Nanobody variants against a Hypocreales reductase

The target is a reductase from Hypocreales, possibly a single domain of it: MPRKSTTPSFSEKDIPDLKGYVIIVTGGNSGIGYETSFQLAKRGARVYIGGRSIKRVEDAIDQMNQAHGAKLDIRFLRLDLNDLK

The starting nanobody, numbered sequentially along its chain: QVQLVESGGGLVQAGGSLRLSCAASERTSGIKSVGWFRQAPGKEREFVAAIIILYGITDYADSVKGRFTISRDNNKNTISLQMNSLKPEDTAVYYCAANNLDLINRRSSRWAHWGQGTQVTVSS

Modelled complex:
């Protein structure tokens, strides 16, 4: 019996729903952070991708929405220390 | 052990305003997120609003969005809930909750620290 690596519908049934979570992922526009952000949002979390460049983060969000086929609840969080005061 | 103390509850006419405050007994407790929940008689405890303190990220239940504002009071290092345009349906015991993580969860069971609650009663 496959555990979840080869049967997407079974895997989704056994994975906890993240609806109601608000989560911050730093560096979420590239690499492992991108995949983490994407997977969390697909499970229903509101994800803030922390970064210094709105352009790069918004491009990543657009790519995730396109790959998913619908708008995910993913948002930009500016991490410029000069603006955090 | 961290204790949370709510204040600011009371009786108010419909359409009026109240400001609730949440203070921790120890300021070095590592608290990173604060939430407000409420429980009306005969109902389950429900999420109202929360804030991730460092980033100022907020989340609101749909029923209070646009009327309630959660914020950090920089002068007192407390978390406040400003409640405007109050309705009789807002009548409940309001509880402050806190976590040591930079995240928000709308489920009450996911919060580590709780206050004893403060009554808000909105008269018609």
């Amino acid at each position: 019996m496959p555990r979840k690596s080869t049967t997407p519908s079974f895997s989704e049934k056994d994975i906890p729903d993240l609806k109601g979570y608000v989560i911050i992922v730093t560096g979420g526009n590239s690499g492992i952070g991108y995949e983490t952000s994407f997977q969390l949002a697909k499970r229903g979390a509101r994800v803030y991708i922390g970064g210094r460049s709105i352009k790069r983060v918004e491009d990543a969000i657009d790519q995730m929405n396109q790959a998913h086929g619908a708008k995910l609840d993913i948002r930009f969080l500016r991490l410029d220390l000069n603006d955090l005061k | 052990q961290v204790q949370l103390v709510e204040s600011g509850g009371g009786l108010v006419q419909a359409g009026g305003s109240l400001r609730l405050s949440c203070a921790a007994s120890e300021r070095t407790s590592g608290i990173k997120s604060v939430g407000w929940f409420r429980q009306a008689p005969g109902k389950e405890r429900e999420f109202v609003a929360a804030i991730i303190i460092l980033y100022g990220i907020t989340d609101y239940a749909d029923s209070v969005k646009g009327r309630f504002t959660i914020s950090r009071d920089n002068n007192k290092n407390t978390i406040s809930l400003q409640m405007n345009s109050l309705k009789p349906e807002d009548t409940a015991v309001y509880y402050c909750a806190a976590n040591n993580l930079d995240l928000i969860n709308r489920r009450s069971s996911r919060w580590a620290h709780w206050g004893q609650g403060t009554q808000v009663t909105v008269s018609s």

All structures and binding outcomes here are predicted by computation, not measured.

1. This variant changes the nanobody's Ile52 and Ile57 to Val, Ile104 to Ala and Asn105 to Pro. On the target, Ile52 touches Ile24, Ile57 touches Ile24, Tyr48 and Leu77, and Ile104 and Asn105 hydrogen-bond to Val22 and Tyr21, respectively. Is it worth pursuing for binding? No, it is predicted to bind worse than the starting baseline. No reliable pose emerges, perhaps because trimming several side chains together removes too much contact.

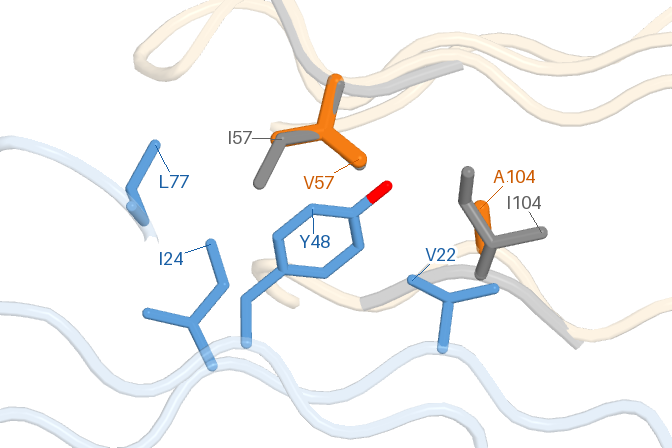
Ile57 to Val and Ile104 to Ala, overlaid on the baseline pose near target Val22, Ile24, Tyr48 and Leu77, with old side chains gray, new ones orange and target residues blue. Only one of the repeated predictions is pictured each time, with dashes for its possible hydrogen bonds; a bond that most other predictions lack is treated as absent in the text.

2. The replacements are Asp102 to Asn and Arg106 to Tyr. Asp102 grazes target Ile24, while Arg106 makes a backbone hydrogen bond with target Gly20 but lies near the like-charged target Arg46. Would this swap improve on the baseline? No, it is a predicted setback. The complex is too uncertain to interpret, but removing that positive charge is not enough here.

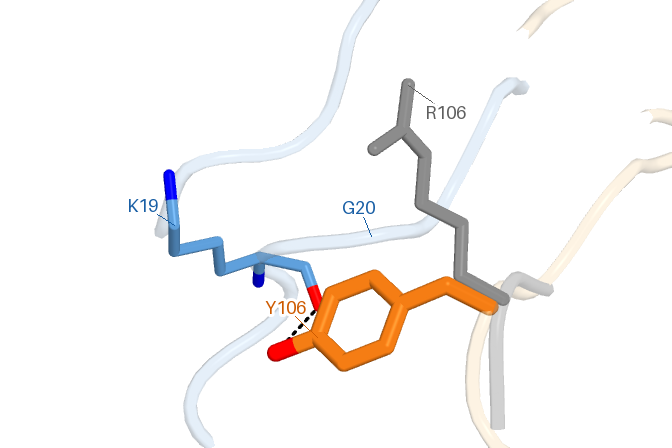
Arg106 to Tyr beside target Lys19 and Gly20.

3. Tyr55 goes to Thr and Ile57 to Val. Both old residues touch target Ile24 and Leu77; Tyr55 also reaches Leu79, and Ile57 reaches Tyr48. Is the pair a help, a hindrance or neither? A hindrance, by prediction, with no dependable pose. Threonine may be too short to cover the hydrophobic patch under the ring, though its effect is not isolated.

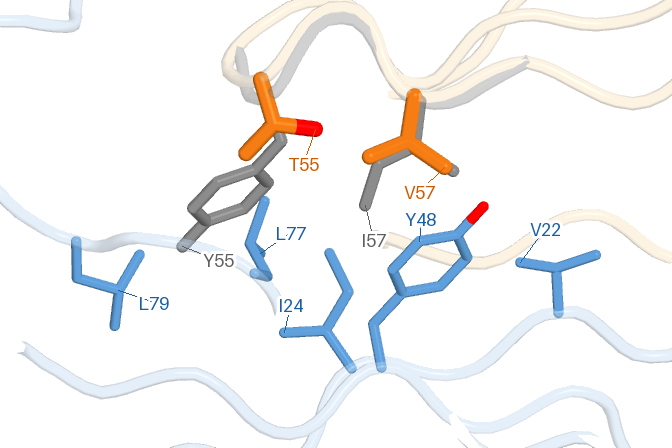
Tyr55 to Thr and Ile57 to Val, overlaid on the baseline pose near target Ile24, Tyr48, Leu77 and Leu79.

4. This variant takes Tyr55 to Phe, Ile57 to Pro, Arg106 to Tyr and Arg110 to Lys. The first two old residues cover target Ile24 and Leu77, Arg106 meets target Gly20, and Arg110 brushes target Tyr21. Is it predicted to bind more strongly? No, it appears to bind more weakly. Its placement is unresolved. Proline could distort the CDR2 loop, but any of the replacements might contribute.

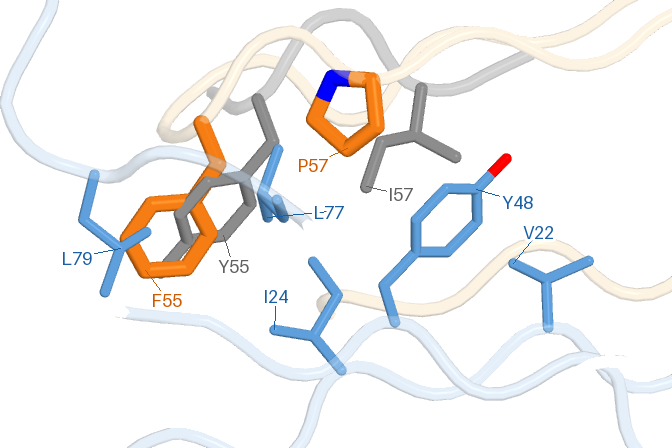
Tyr55 to Phe and Ile57 to Pro near target Ile24, Tyr48, Leu77 and Leu79.

5. Ile57 goes to Val and Arg106 to Pro. Ile57 rests against target Ile24, Tyr48 and Leu77, and Arg106 bonds to target Gly20, close to Arg46. Is the interaction likely to be reinforced? Yes, the prediction is greatly reinforced, and this becomes the baseline. Val57 keeps Tyr48 and Leu77, while Pro106 gives up the backbone bond and lies against Gly20 and Tyr21. Proline may stiffen CDR3 in a suitable shape and relieve repulsion, although the nanobody's Lys65 now approaches target Arg46. The two replacements share the credit.

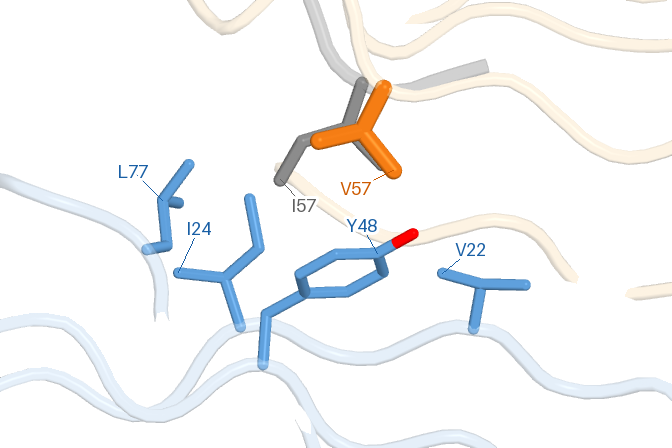
Ile57 to Val among target Val22, Ile24, Tyr48 and Leu77.

6. Thr58, in slight contact with target Arg46, goes to Gly, and Pro106, against target Gly20 and Tyr21, goes to Val. Do we lose affinity? Yes, predicted affinity falls sharply. No convincing pose remains. Both replacements allow more backbone freedom, which may unsettle the binding loops.

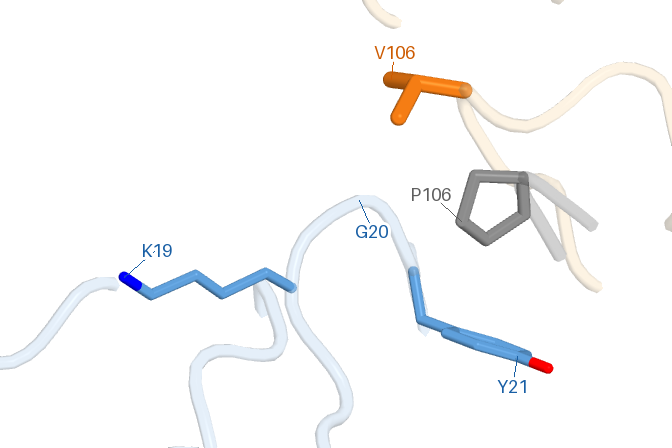
Pro106 to Val beside target Lys19, Gly20 and Tyr21.

7. The variant changes Val57 to Ile, Thr58 to Val, Asp59 to Gln and Leu103 to Pro. On the target, Val57 touches Tyr48 and Leu77, Thr58 grazes Arg46, Asp59 touches Val22 and forms a salt bridge with Arg46, and Leu103 meets Ile23. Is it worth pursuing? No, it is predicted to bind far worse, without a reliable pose. Neutral glutamine cannot form the salt bridge, and proline may disrupt the neighboring backbone pairing, but neither is tested alone.

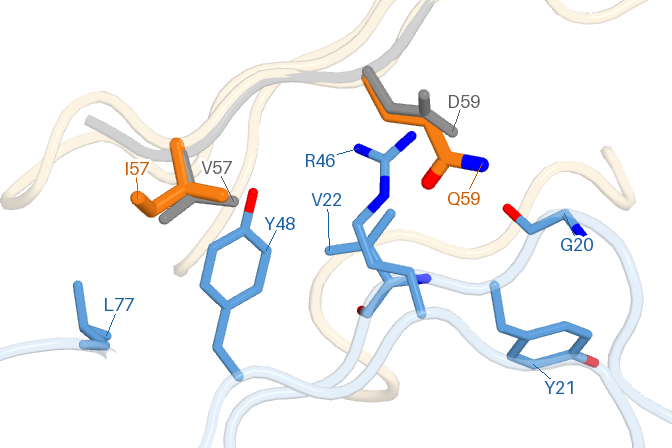
Val57 to Ile and Asp59 to Gln, overlaid on the baseline pose near target Val22, Arg46, Tyr48 and Leu77.

8. Asn99, which has no consistent target contact, goes to Gly, and Asn105, which touches and hydrogen-bonds to target Tyr21, goes to Ser. Would this swap improve on the baseline? Yes, it is a predicted improvement, and both replacements carry forward. Ser105 keeps the same interactions and Gly99 stays off the interface, so the contacts do not explain the gain. Smaller residues might let CDR3 settle more comfortably.

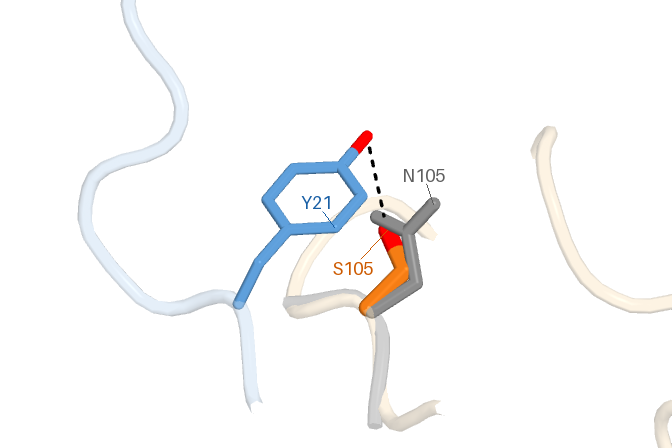
Asn105 to Ser beside target Tyr21.

9. Leu54, against target Leu84, goes to Gly, and Leu103, against target Ile23, goes to Ile. Is this a help, a hindrance or neither? Neither, really, in the prediction, so the baseline stays. Gly54 loses its contact, while Ile103 reaches target Tyr21 as well as Ile23. The effects may cancel, or both may be small.

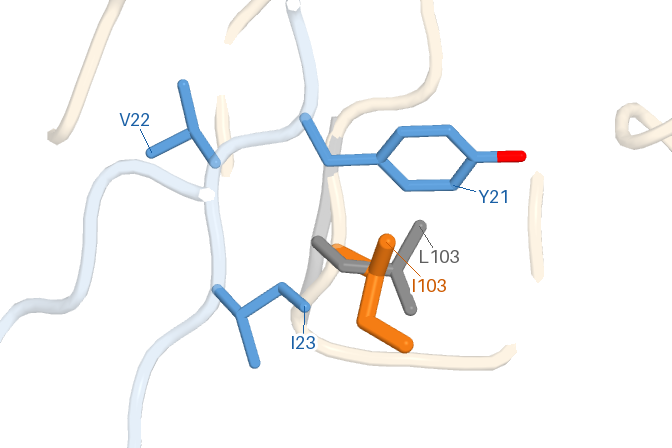
Leu103 to Ile near target Tyr21, Val22 and Ile23.

10. Leu54 to Gly and Leu103 to Ile return, joined by Asp102 to Leu and Arg110 to Lys. The leucines touch target Leu84 and Ile23, respectively, Asp102 now bonds to the backbone of target Ile24, and Arg110 brushes target Tyr21. Is this variant predicted to bind more strongly? Yes, it appears to, and all four enter the baseline. Leu102 keeps the backbone bond and adds packing against Ile24. Ile103 again adds Tyr21, while Gly54 only skims target Asp83 and Lys110 only skims Tyr21. Comparison with variant 9 points to Leu102 or Lys110. Leucine is the likelier cause, since it suits a hydrophobic neighbor better than aspartate does.

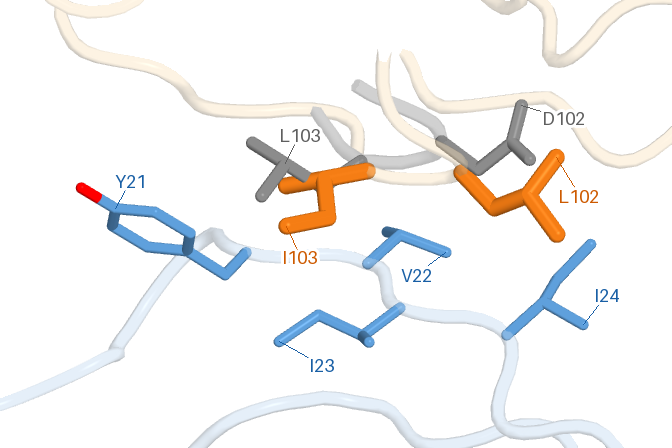
Asp102 to Leu and Leu103 to Ile along target Tyr21, Val22, Ile23 and Ile24.

11. Tyr55 goes to Arg and Pro106 to Thr. Tyr55 now spans target Ile24, Leu77, Leu79 and Leu84, and Pro106 meets target Gly20 and Tyr21. Is the interaction likely to be reinforced? No, it is predicted to be badly undermined, and no trustworthy pose is found. A charge on that oily patch and the loss of proline's constraint are both plausible causes.

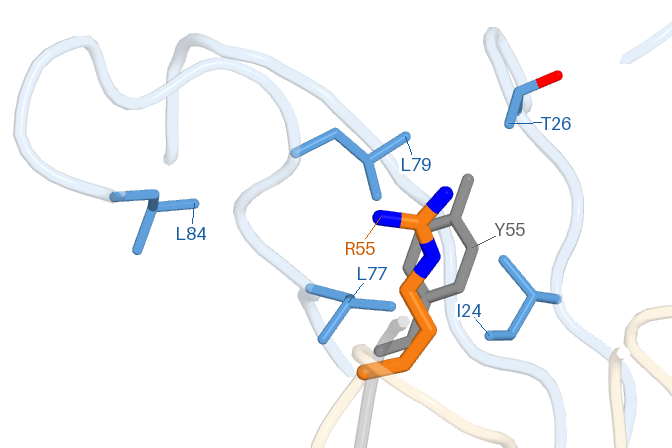
Tyr55 to Arg near target Ile24, Thr26, Leu77, Leu79 and Leu84.

12. The replacements are Val57 to Ile, Leu102 to Asp, Ile103 to Leu and Pro106 to Arg. On the target, Val57 touches Ile24, Tyr48 and Leu77, Leu102 bonds to Ile24, Ile103 touches Tyr21 and Ile23, and Pro106 meets Gly20 and Tyr21. Do we lose affinity? Yes, predicted affinity drops steeply. Ile57 keeps the same partners, but Asp102 only grazes Ile24 and Leu103 loses Ile23. Arg106 regains the Gly20 bond along with the unfavorable approach to target Arg46. The nanobody's Thr58 and Ser105 lose their hydrogen bonds to Arg46 and Tyr21. Together these losses seem to outweigh new links from its Arg107 to target Asp17 and Lys19, a salt bridge and a hydrogen bond.

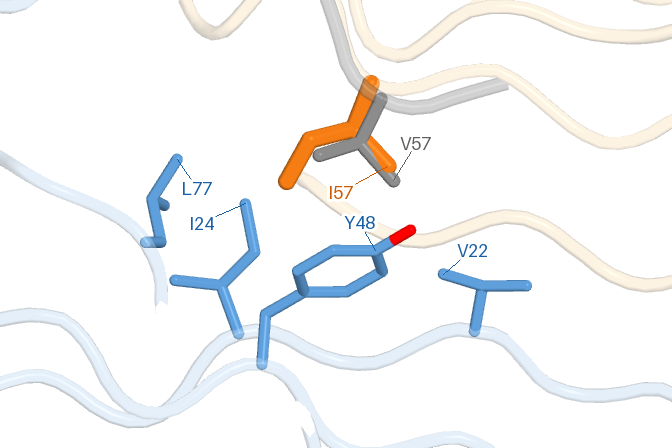
Val57 to Ile among target Val22, Ile24, Tyr48 and Leu77.

13. Ile104, which both touches target Val22 and pairs with its backbone, goes to Ser, and Pro106, against target Gly20 and Tyr21, goes to Arg. Is this worth pursuing? No, it is predicted to bind worse. Ser104 keeps the backbone bond but loses the packing. Arg106 bonds to Gly20 but leaves Tyr21, and the nanobody's Ser105 again loses its hydrogen bond. New contacts with target Lys19, Tyr21 and Val22 from other residues apparently do not compensate. No clash of charges appears this time, suggesting that shape matters too.

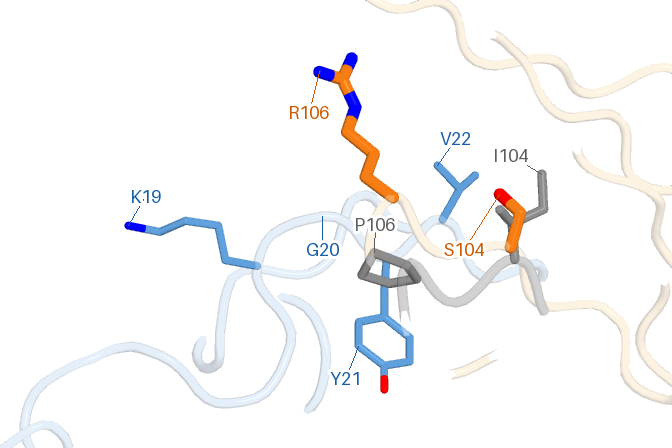
Ile104 to Ser and Pro106 to Arg beside target Lys19, Gly20, Tyr21 and Val22.

14. This variant takes Thr58 to Gln, Ile103 to Asn, Ile104 to Leu and Arg107 to Phe. On the target, Thr58 hydrogen-bonds through its backbone to Arg46, Ile103 touches Tyr21 and Ile23, Ile104 pairs with Val22, and Arg107 touches Tyr21 and bonds to the backbone of Asp17. Would this swap improve on the baseline? No, it is a major predicted setback, with the pose left uncertain. Polar asparagine at a hydrophobic contact is one suspect among several.

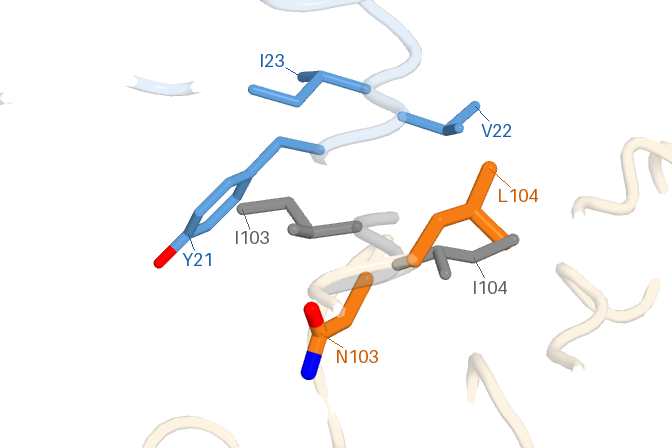
Ile103 to Asn and Ile104 to Leu, overlaid on the baseline pose along target Tyr21, Val22 and Ile23.

15. Leu102, which touches and backbone-bonds to target Ile24, goes to Glu, and Pro106, against target Gly20 and Tyr21, goes to Asp. Is this a help, a hindrance or neither? A predicted hindrance. Glu102 keeps only a glancing contact. Asp106 bonds to Gly20 and the nanobody's Arg107 bonds to target Lys19, but Ser105 loses its bond to Tyr21. That shift also accompanies Arg106 in variants 12 and 13, suggesting that proline positions Ser105. An acid probably also fits poorly beside Ile24.

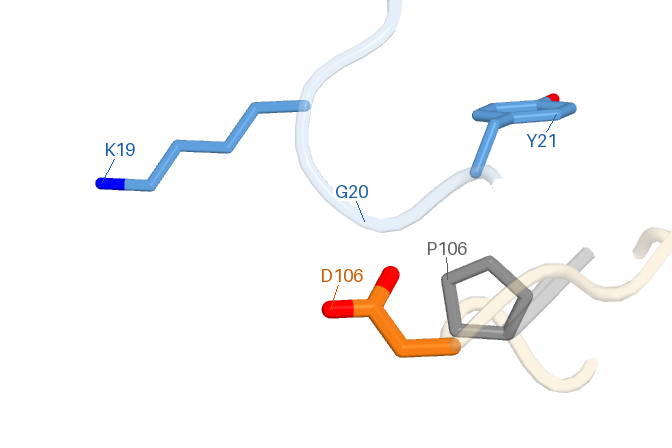
Pro106 to Asp beside target Lys19, Gly20 and Tyr21.

16. Asp59, which touches target Val22 and salt-bridges to target Arg46, goes to Glu, and Ser105, hydrogen-bonded to target Tyr21, goes to Tyr. Is the variant predicted to bind more strongly? No, it appears to bind more weakly. Glu59 preserves both interactions. Tyr105 touches Tyr21 without the hydrogen bond, and the nanobody's Arg107 loses target Asp17 and Tyr21. The bulky ring is the likelier cause, perhaps by crowding the loop.

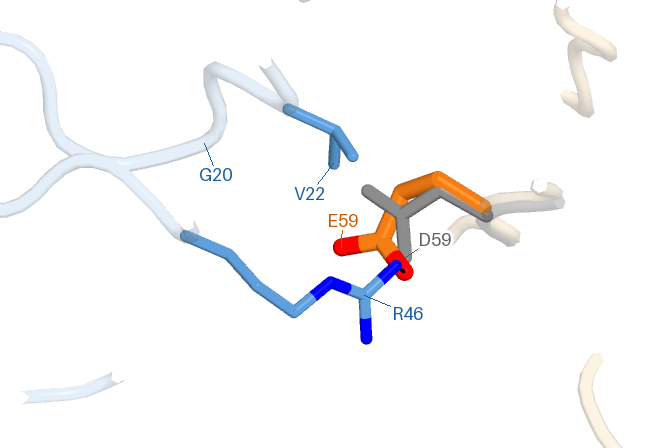
Asp59 to Glu near target Gly20, Val22 and Arg46.

17. Ile104, paired with target Val22, goes to Leu, and Arg107, which touches target Tyr21 and bonds to the backbone of Asp17, goes to His. Is the interaction likely to be reinforced? No, it is predicted to stay about as it is, and the baseline stands. Leu104 keeps both packing and backbone bond, while His107 keeps Tyr21 but loses Asp17. That bond therefore seems dispensable, and Leu104 is unlikely to explain variant 14 by itself.

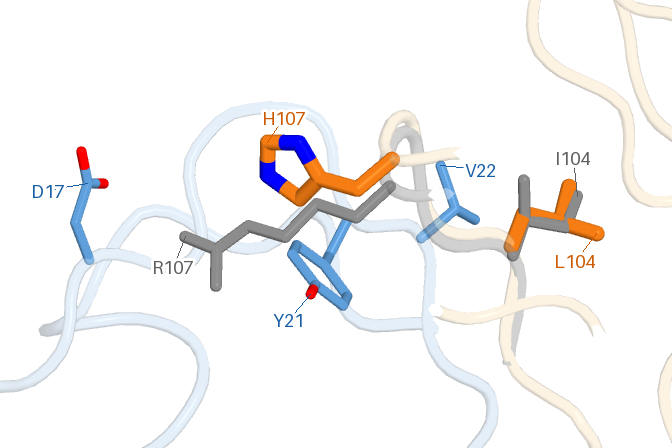
Ile104 to Leu and Arg107 to His near target Asp17, Tyr21 and Val22.

The best design is variant 10, which has a confidently modelled interface and is predicted to bind far better than the start. It carries Gly54, Val57, Gly99, Leu102, Ile103, Ser105, Pro106 and Lys110.

Its sequence is: QVQLVESGGGLVQAGGSLRLSCAASERTSGIKSVGWFRQAPGKEREFVAAIIIGYGVTDYADSVKGRFTISRDNNKNTISLQMNSLKPEDTAVYYCAAGNLLIISPRSSKWAHWGQGTQVTVSS

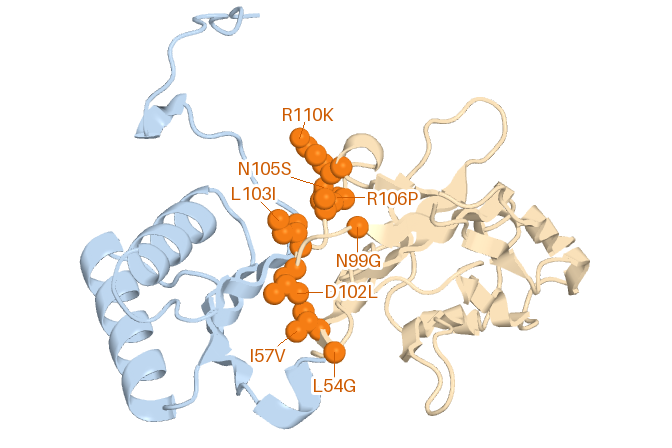
The whole final complex, with the target pale blue, the nanobody pale orange and side chains that differ from the start as orange spheres.

The predictions favor a CDR3 that runs along target residues 20 to 24, pairing its backbone with Val22 and Ile24. They prefer aliphatic side chains at nanobody positions 102 to 104, with either Ile or Leu at 104. Next come a small hydrogen-bonding residue at 105 and proline at 106, both against target Tyr21. In CDR2 they favor Ile52, Tyr55 and Val57 over the hydrophobic surface formed by target Ile24, Tyr48, Leu77, Leu79 and Leu84, with Thr58 and an acid at 59 facing target Arg46. Positions 54 and 107 appear more forgiving.

The predictions argue against charged or small polar side chains at the hydrophobic contacts, bulk at 105 and giving up Pro106. Every variant combines replacements, so these preferences are inferences from patterns across variants.